# Reading the interface between a minibinder and a cupin

The target is a cupin type-2 domain-containing protein from Bacillota, possibly a single domain of it: MAFIEPNPIQATNKADGNGTITIVKLLTPAELDGKCDMYAKVIIPPLCSIGVHEHHGNTETYHILSGTALYNDNGQEVTIGAGTTTFCPDGEKHGIANPSKTEDLVFMALIIKK

The starting design is a 71-residue minibinder: QKKVRRRYRLRFLVRDPGGEERIIDADAWSTKREENVRWDLRLHVRALKRRGAKDDDDFVLLSAELVEVEQ

The two are predicted to dock like this:
């Protein structure tokens, strides 16, 4: 199949974060083919977050499409915007929060299996 | 199962739109661990509003201290 319908799901307090975020799954397990755990567009509403969490047996990349992100890299906080790509290696921690009071944070997320 | 509630003492540097800065201490209850309480910006905004901060104030969390655990 050449075209895949997006599958939006909601997650509340993901990874001990806050608020309800939308994860728009772009590939099903069939297309992920045991190589990746997820390829998705993530929408984080104002002041919501994905909590700081550790990766086990995989890595995660975010690519910011719009908005401003407060990104936690193993305890180091940095503000990043559209066009930035982050990479969290296997065994390391990261988290991401939307510091805007008004705008959504939108990014692509890719989880590659080790 | 019932989540453990924790009380944190949060200390903020708050800056109004005119650039005046002040320290605000505010307690907040959460079921989150400290590292994720530091990320909970909605909790921060609610705690600051209870202490008189306005929507157009900026803030930076300076510290979070666990002060009470409720079973």

The site combines strands and loops. Target L70, A97, L47 and P99 offer nonpolar surface, while the target loop containing D16, G17 and N18 offers polar side chains and backbone. The binder meets this site with its first helix (E35, N36, W39), its second helix (L41, R42, V45) and loop residues (K32, D40, D55, D57).

Every structure and outcome here reflects how a structure prediction model sees the interface, and none is a laboratory measurement. Each trial is compared with the working design, meaning the best so far. Residues belong to the binder unless marked as the target's.

## 1. What does K32T+N36I do?

The pair is predicted to impair binding. In the starting design, loop residue K32 lies against target D16 and G17 and hydrogen-bonds to the latter's backbone. N36, in the first helix, hydrogen-bonds to target D16 and the backbone of target V52. Threonine is shorter than lysine, and isoleucine's side chain cannot hydrogen-bond, so either could be responsible. The variant cannot be placed reliably, leaving its contacts unknown.

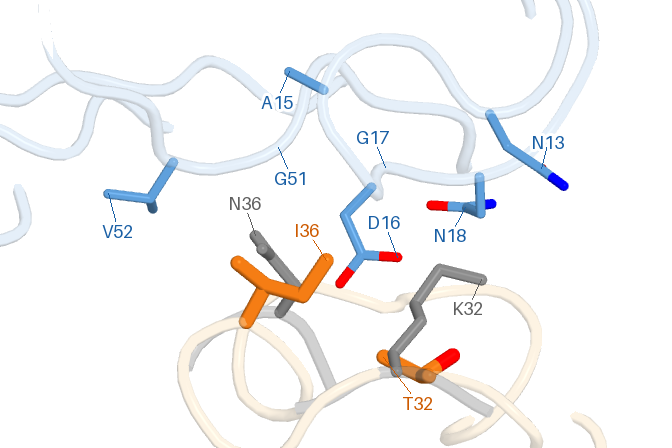
K32T+N36I is laid onto the earlier design's pose near target D16, G17 and V52, with old side chains gray, new ones orange and target residues blue. In every panel, a dashed line is a polar contact in that particular model; the discussion ignores those that don't recur across predictions.

## 2. How does D40Q fare?

Predicted binding is about the same, so the starting design stays. D40 sits in the loop between the helices, touching target N18. Glutamine removes the charge and adds length while remaining polar, which may be tolerable beside an asparagine. The variant's pose is uncertain, however, so contacts cannot confirm this.

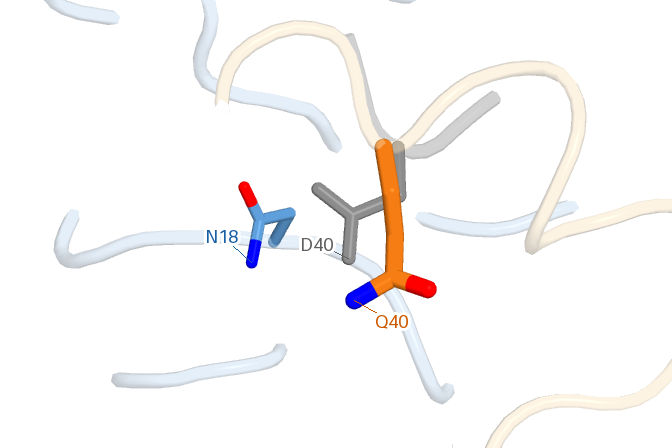
D40Q is shown with target N18.

## 3. What follows from W39L?

Predicted binding is much stronger, and this variant becomes the working design. The tryptophan in the first helix rests on target L70, Y71, N72, E77 and A97. Leucine keeps target L70, N72 and A97 and adds target G95.

Nearby, E35 gains a salt bridge to target K93 and R38 gains one to target E77, although N36 stops packing against target D16. The smaller side chain plausibly fits the nonpolar patch better and lets its charged neighbours reach their partners.

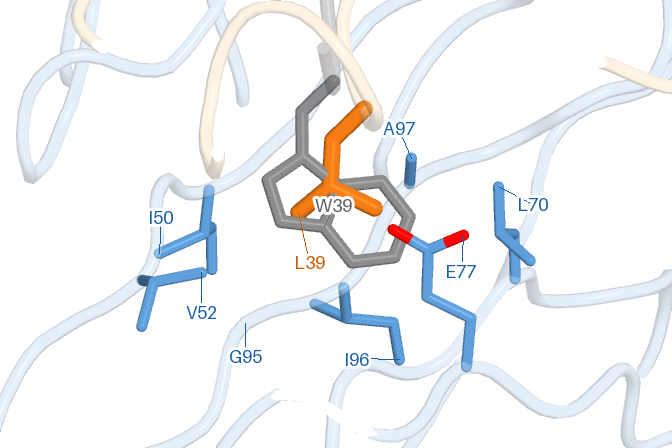
W39L is shown among target I50, V52, L70, E77, G95, I96 and A97.

## 4. What happens with N36V+L39A+D55P?

Together they are predicted to impair binding severely, and no dependable pose emerges. Valine lacks the amide with which N36 can bond to the backbone of target V52. Alanine offers little of leucine's surface to target L70 and A97. Proline constrains the loop where the backbone of D55 bonds to target K101. Any of these could contribute.

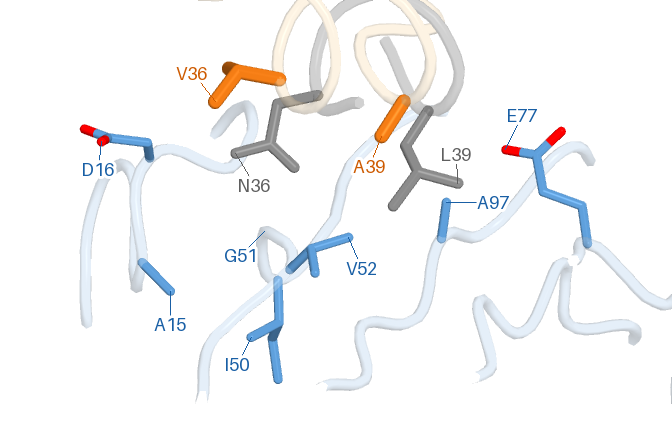
N36V and L39A are shown near target D16, G51, V52 and A97.

## 5. What is the effect of N36Y?

Predicted binding is far weaker. In the working design, N36 sits against target G51 and hydrogen-bonds to the backbone of target V52. The tyrosine variant has no trustworthy placement, but a reasonable inference is that its large ring cannot reproduce the close polar contact of a compact amide.

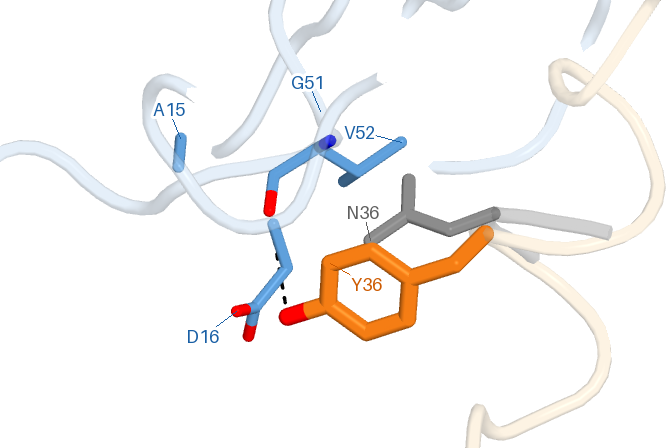
N36Y is shown with target A15, D16, G51 and V52.

## 6. How does K3P+D16N compare?

This pair is predicted to improve binding, and both substitutions join W39L in the working design. Binder position 3 is in a loop and binder position 16 is in the first strand. Neither holds a lasting contact with the target, before or after. Proline might stiffen its loop, but the contacts do not explain the gain, and neither substitution can be credited alone.

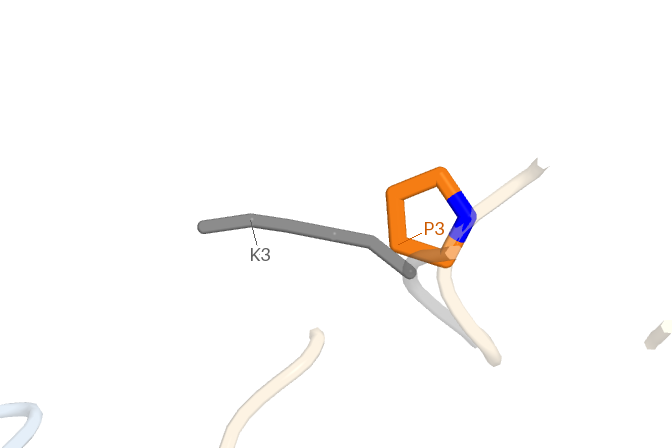
K3P is shown, with no target residue close enough to draw.

## 7. What does R38N do?

It is predicted to impair binding greatly. R38, in the first helix, lies along target E77 and forms a salt bridge with it, whereas asparagine only grazes target L70 and E77. Elsewhere, K32 loses its packing against target G17, and D40 trades packing for a hydrogen bond with target N18. The likeliest cost is the loss of arginine's reach and positive charge opposite an acidic residue.

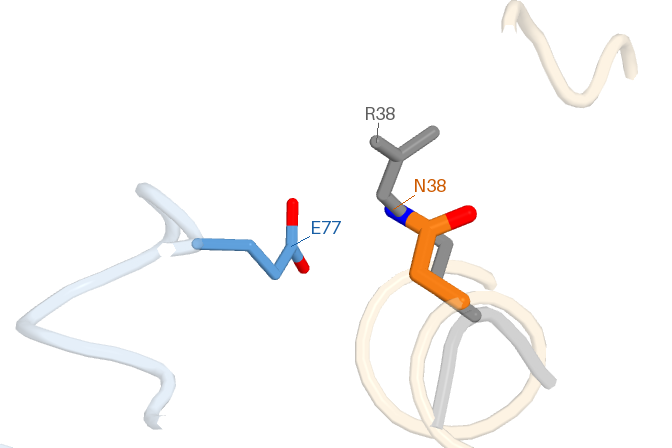
R38N is shown with target E77.

## 8. What comes of N36L?

Predicted binding becomes much weaker. Leucine touches target D16, G51 and V52, but the hydrogen bond to the backbone of target V52 disappears. K32 loses packing against target G17 and bonds to the backbone of target D16, D40 swaps packing for a hydrogen bond with target N18, and L41 reaches target A97.

These new contacts do not compensate. Since leucine is fairly close to asparagine in size, the result suggests that polarity matters at position 36.

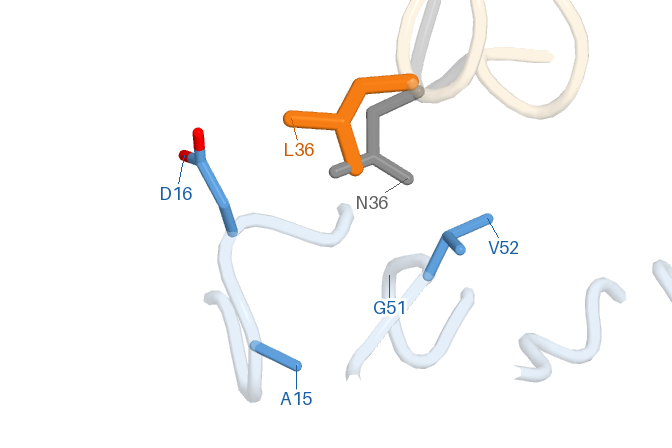
N36L is shown with target A15, D16, G51 and V52.

## 9. How does L10F+E20R+K54R fare?

The combination gives weaker predicted binding and is set aside. Positions 10 and 20 lie in the first and second strands and position 54 in a loop, and none engages the target consistently in either design. K32 loses its packing against target G17, which suggests an indirect effect, but its source is unclear.

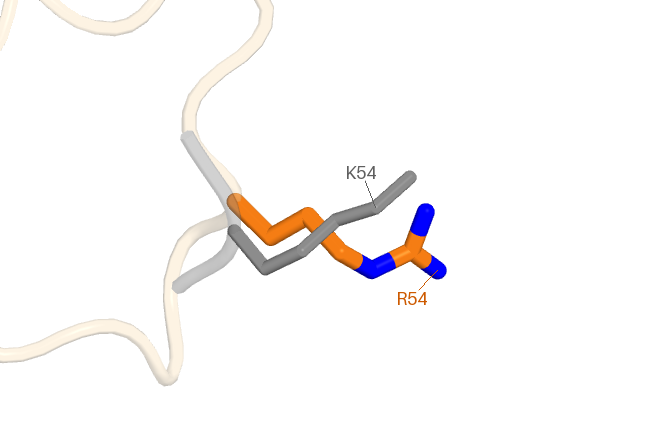
K54R is shown, with no target residue near enough to draw.

## 10. What happens with E20R+H44M+E70R?

Predicted binding is stronger, and all three enter the working design. They sit in the second strand, second helix and third strand, respectively, with no persistent target contact before or after.

D40 gains a hydrogen bond to target N18, but that bond also appears in trials 7 and 8, so it is not a sufficient explanation. The binder also becomes more positive, though no contact ties this to the gain. E20R occurs in trial 9 too, with the opposite outcome, and its own effect remains unknown.

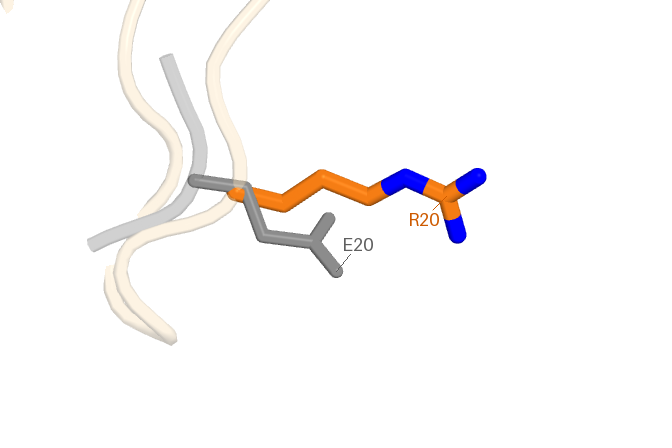
E20R is shown, with no target residue within drawing range.

## 11. What is the effect of E35Y+V45I?

The pair is predicted to impair binding sharply. Tyrosine in the first helix preserves the contact of E35 with target V52 but forfeits the salt bridge to target K93. In the second helix, isoleucine retains target L47 and also reaches target K101.

R42 gains packing against target L47, while hydrogen bonds vanish between D40 and target N18 and between the D57 backbone and target K101. The lost polar contacts probably outweigh the added packing, though the two substitutions cannot be separated.

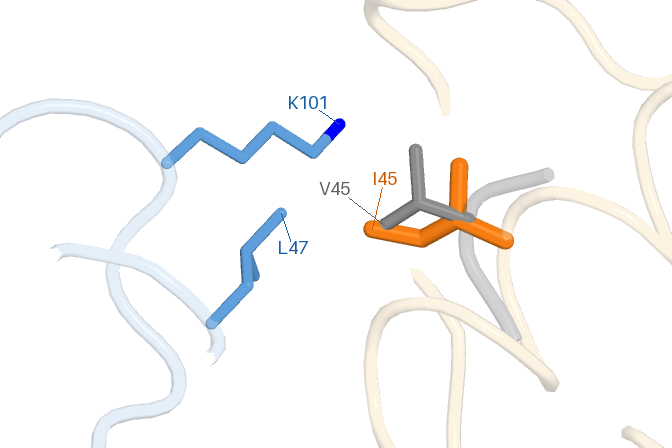
V45I is shown with target L47 and K101.

## 12. What follows from L41N?

Far weaker predicted binding follows. L41, in the second helix, spans target L47 and P99, while asparagine touches only target L47. Hydrogen bonds from N36 to the backbone of target D16 and from D40 to target N18 are also lost. A polar amide seems poorly suited to this nonpolar surface, and the disturbance may spread to neighbouring contacts.

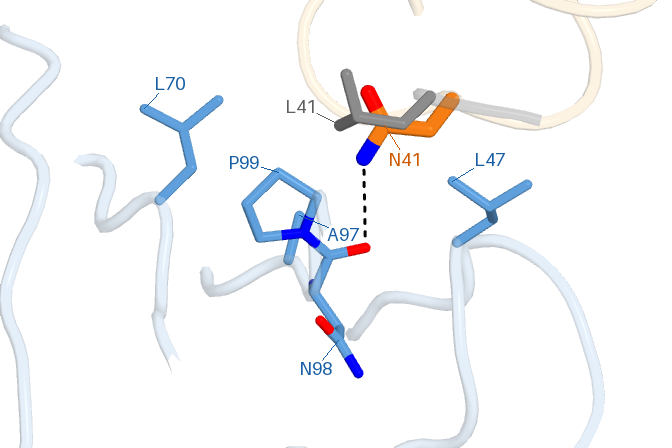
L41N is shown among target L47, L70, A97, N98 and P99.

## 13. How does V4I+L41I+V60I compare?

These substitutions are predicted to impair binding by a wide margin. Position 4, in a loop, and position 60, in the third strand, make no stable target contact in either form. I41 still touches target L47 and P99, yet V45 loses target L47, D40 stops packing against target N18, and N36 loses its bond to the backbone of target D16.

Isoleucine branches closer to the backbone than leucine and may shift how the helix sits. Effects from the other two substitutions cannot be excluded.

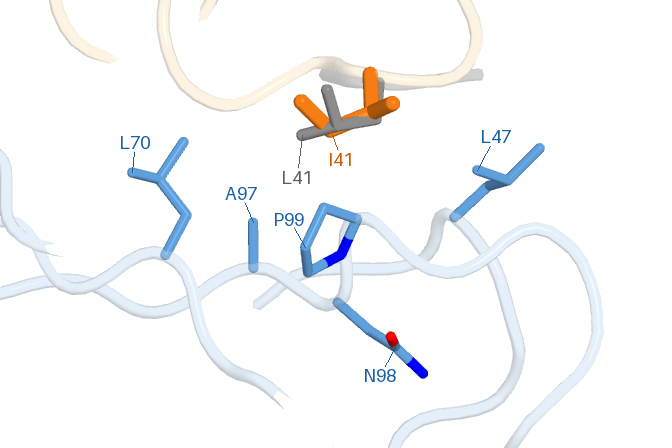
L41I is shown among target L47, L70, A97, N98 and P99.

## 14. What does E35R+D40G+K54N do?

Predicted binding is much weaker, and the variant's position on the target is uncertain. E35R puts a positive charge where glutamate pairs with target K93. D40G removes the side chain beside target N18 and may loosen the loop between the helices. K54 only brushes target K101, so the first two substitutions are likelier causes, although neither is isolated.

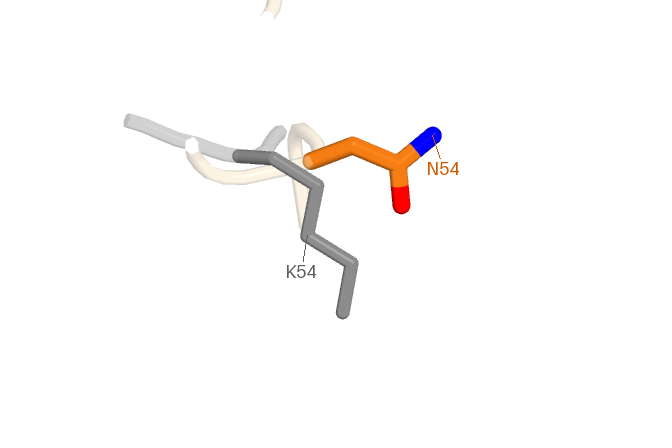
K54N is shown on the earlier design's pose, with no target residue close enough to draw.

## 15. What comes of L39F+R42E?

The two are predicted to impair binding heavily. Phenylalanine keeps all of leucine's partners and adds target I96. R42, in the second helix, only skims target N18, G19, L47 and C48, whereas glutamate hydrogen-bonds to target N18.

However, R38 loses its packing and salt bridge with target E77, and N36 exchanges its hydrogen bond to the backbone of target D16 for packing. That salt bridge is also absent with W39, suggesting that an aromatic ring here interferes with it, though R42E may share responsibility.

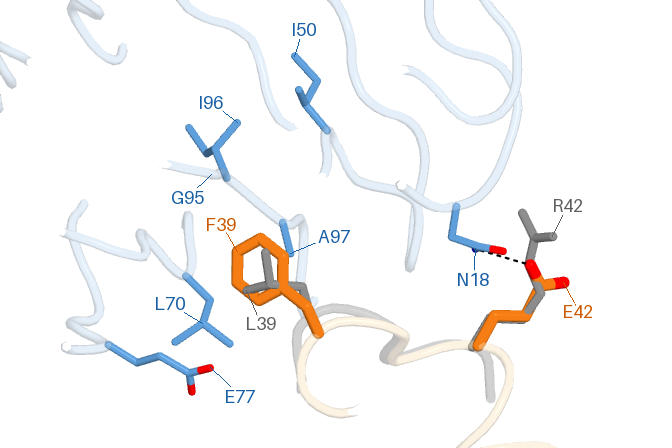
L39F+R42E is shown near target N18, L70, E77, I96 and A97.

## 16. How does K32S fare?

Predicted binding is far weaker. Lysine stretches along target D16, G17 and N18, while serine makes only a hydrogen bond to target D16. N36 loses its bond to that residue's backbone, and R42 gains packing against target L47. Lysine's length, and perhaps its charge near an aspartate, appears to supply more than a short polar side chain can.

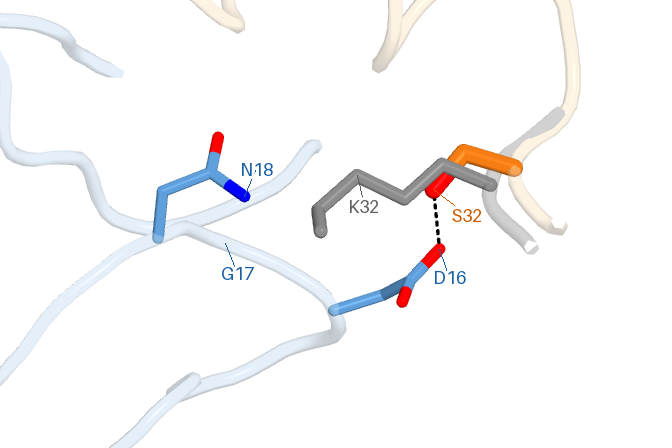
K32S is shown with target D16, G17 and N18.

## The final design and what this target wants

The best design comes from trial 10 and carries K3P+D16N+E20R+W39L+H44M+E70R: QKPVRRRYRLRFLVRNPGGRERIIDADAWSTKREENVRLDLRLMVRALKRRGAKDDDDFVLLSAELVEVRQ

Its predicted binding is much stronger than the starting design's, and its interface is modelled with confidence.

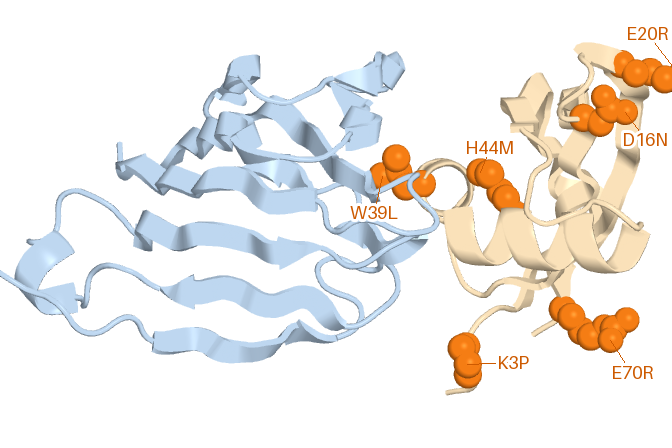
The final complex shows the target in pale blue and the binder in pale orange, with side chains that differ from the start as orange spheres.

The predictions favor two leucine anchors: L39 against target L70, N72, G95 and A97, and L41 against target L47 and P99, with V45 alongside. Around them they favor complementary charges, with R38 facing target E77 and, on less direct evidence, E35 facing target K93.

At the target's loops, they favor a long, positive side chain at position 32 and a compact amide at position 36, where asparagine bonds to the backbone of target D16 and V52. D40 meets target N18, and the backbones of D55 and D57 bond to target K101. Substitutions outside the interface also shift predicted binding, for reasons the contacts leave open.

The predictions argue against tryptophan, and possibly other aromatics, at position 39, bulky or nonpolar residues at 36, short side chains at 32 and 38, and a polar residue at 41. They favor keeping the salt bridges and backbone hydrogen bonds over adding packing at their expense.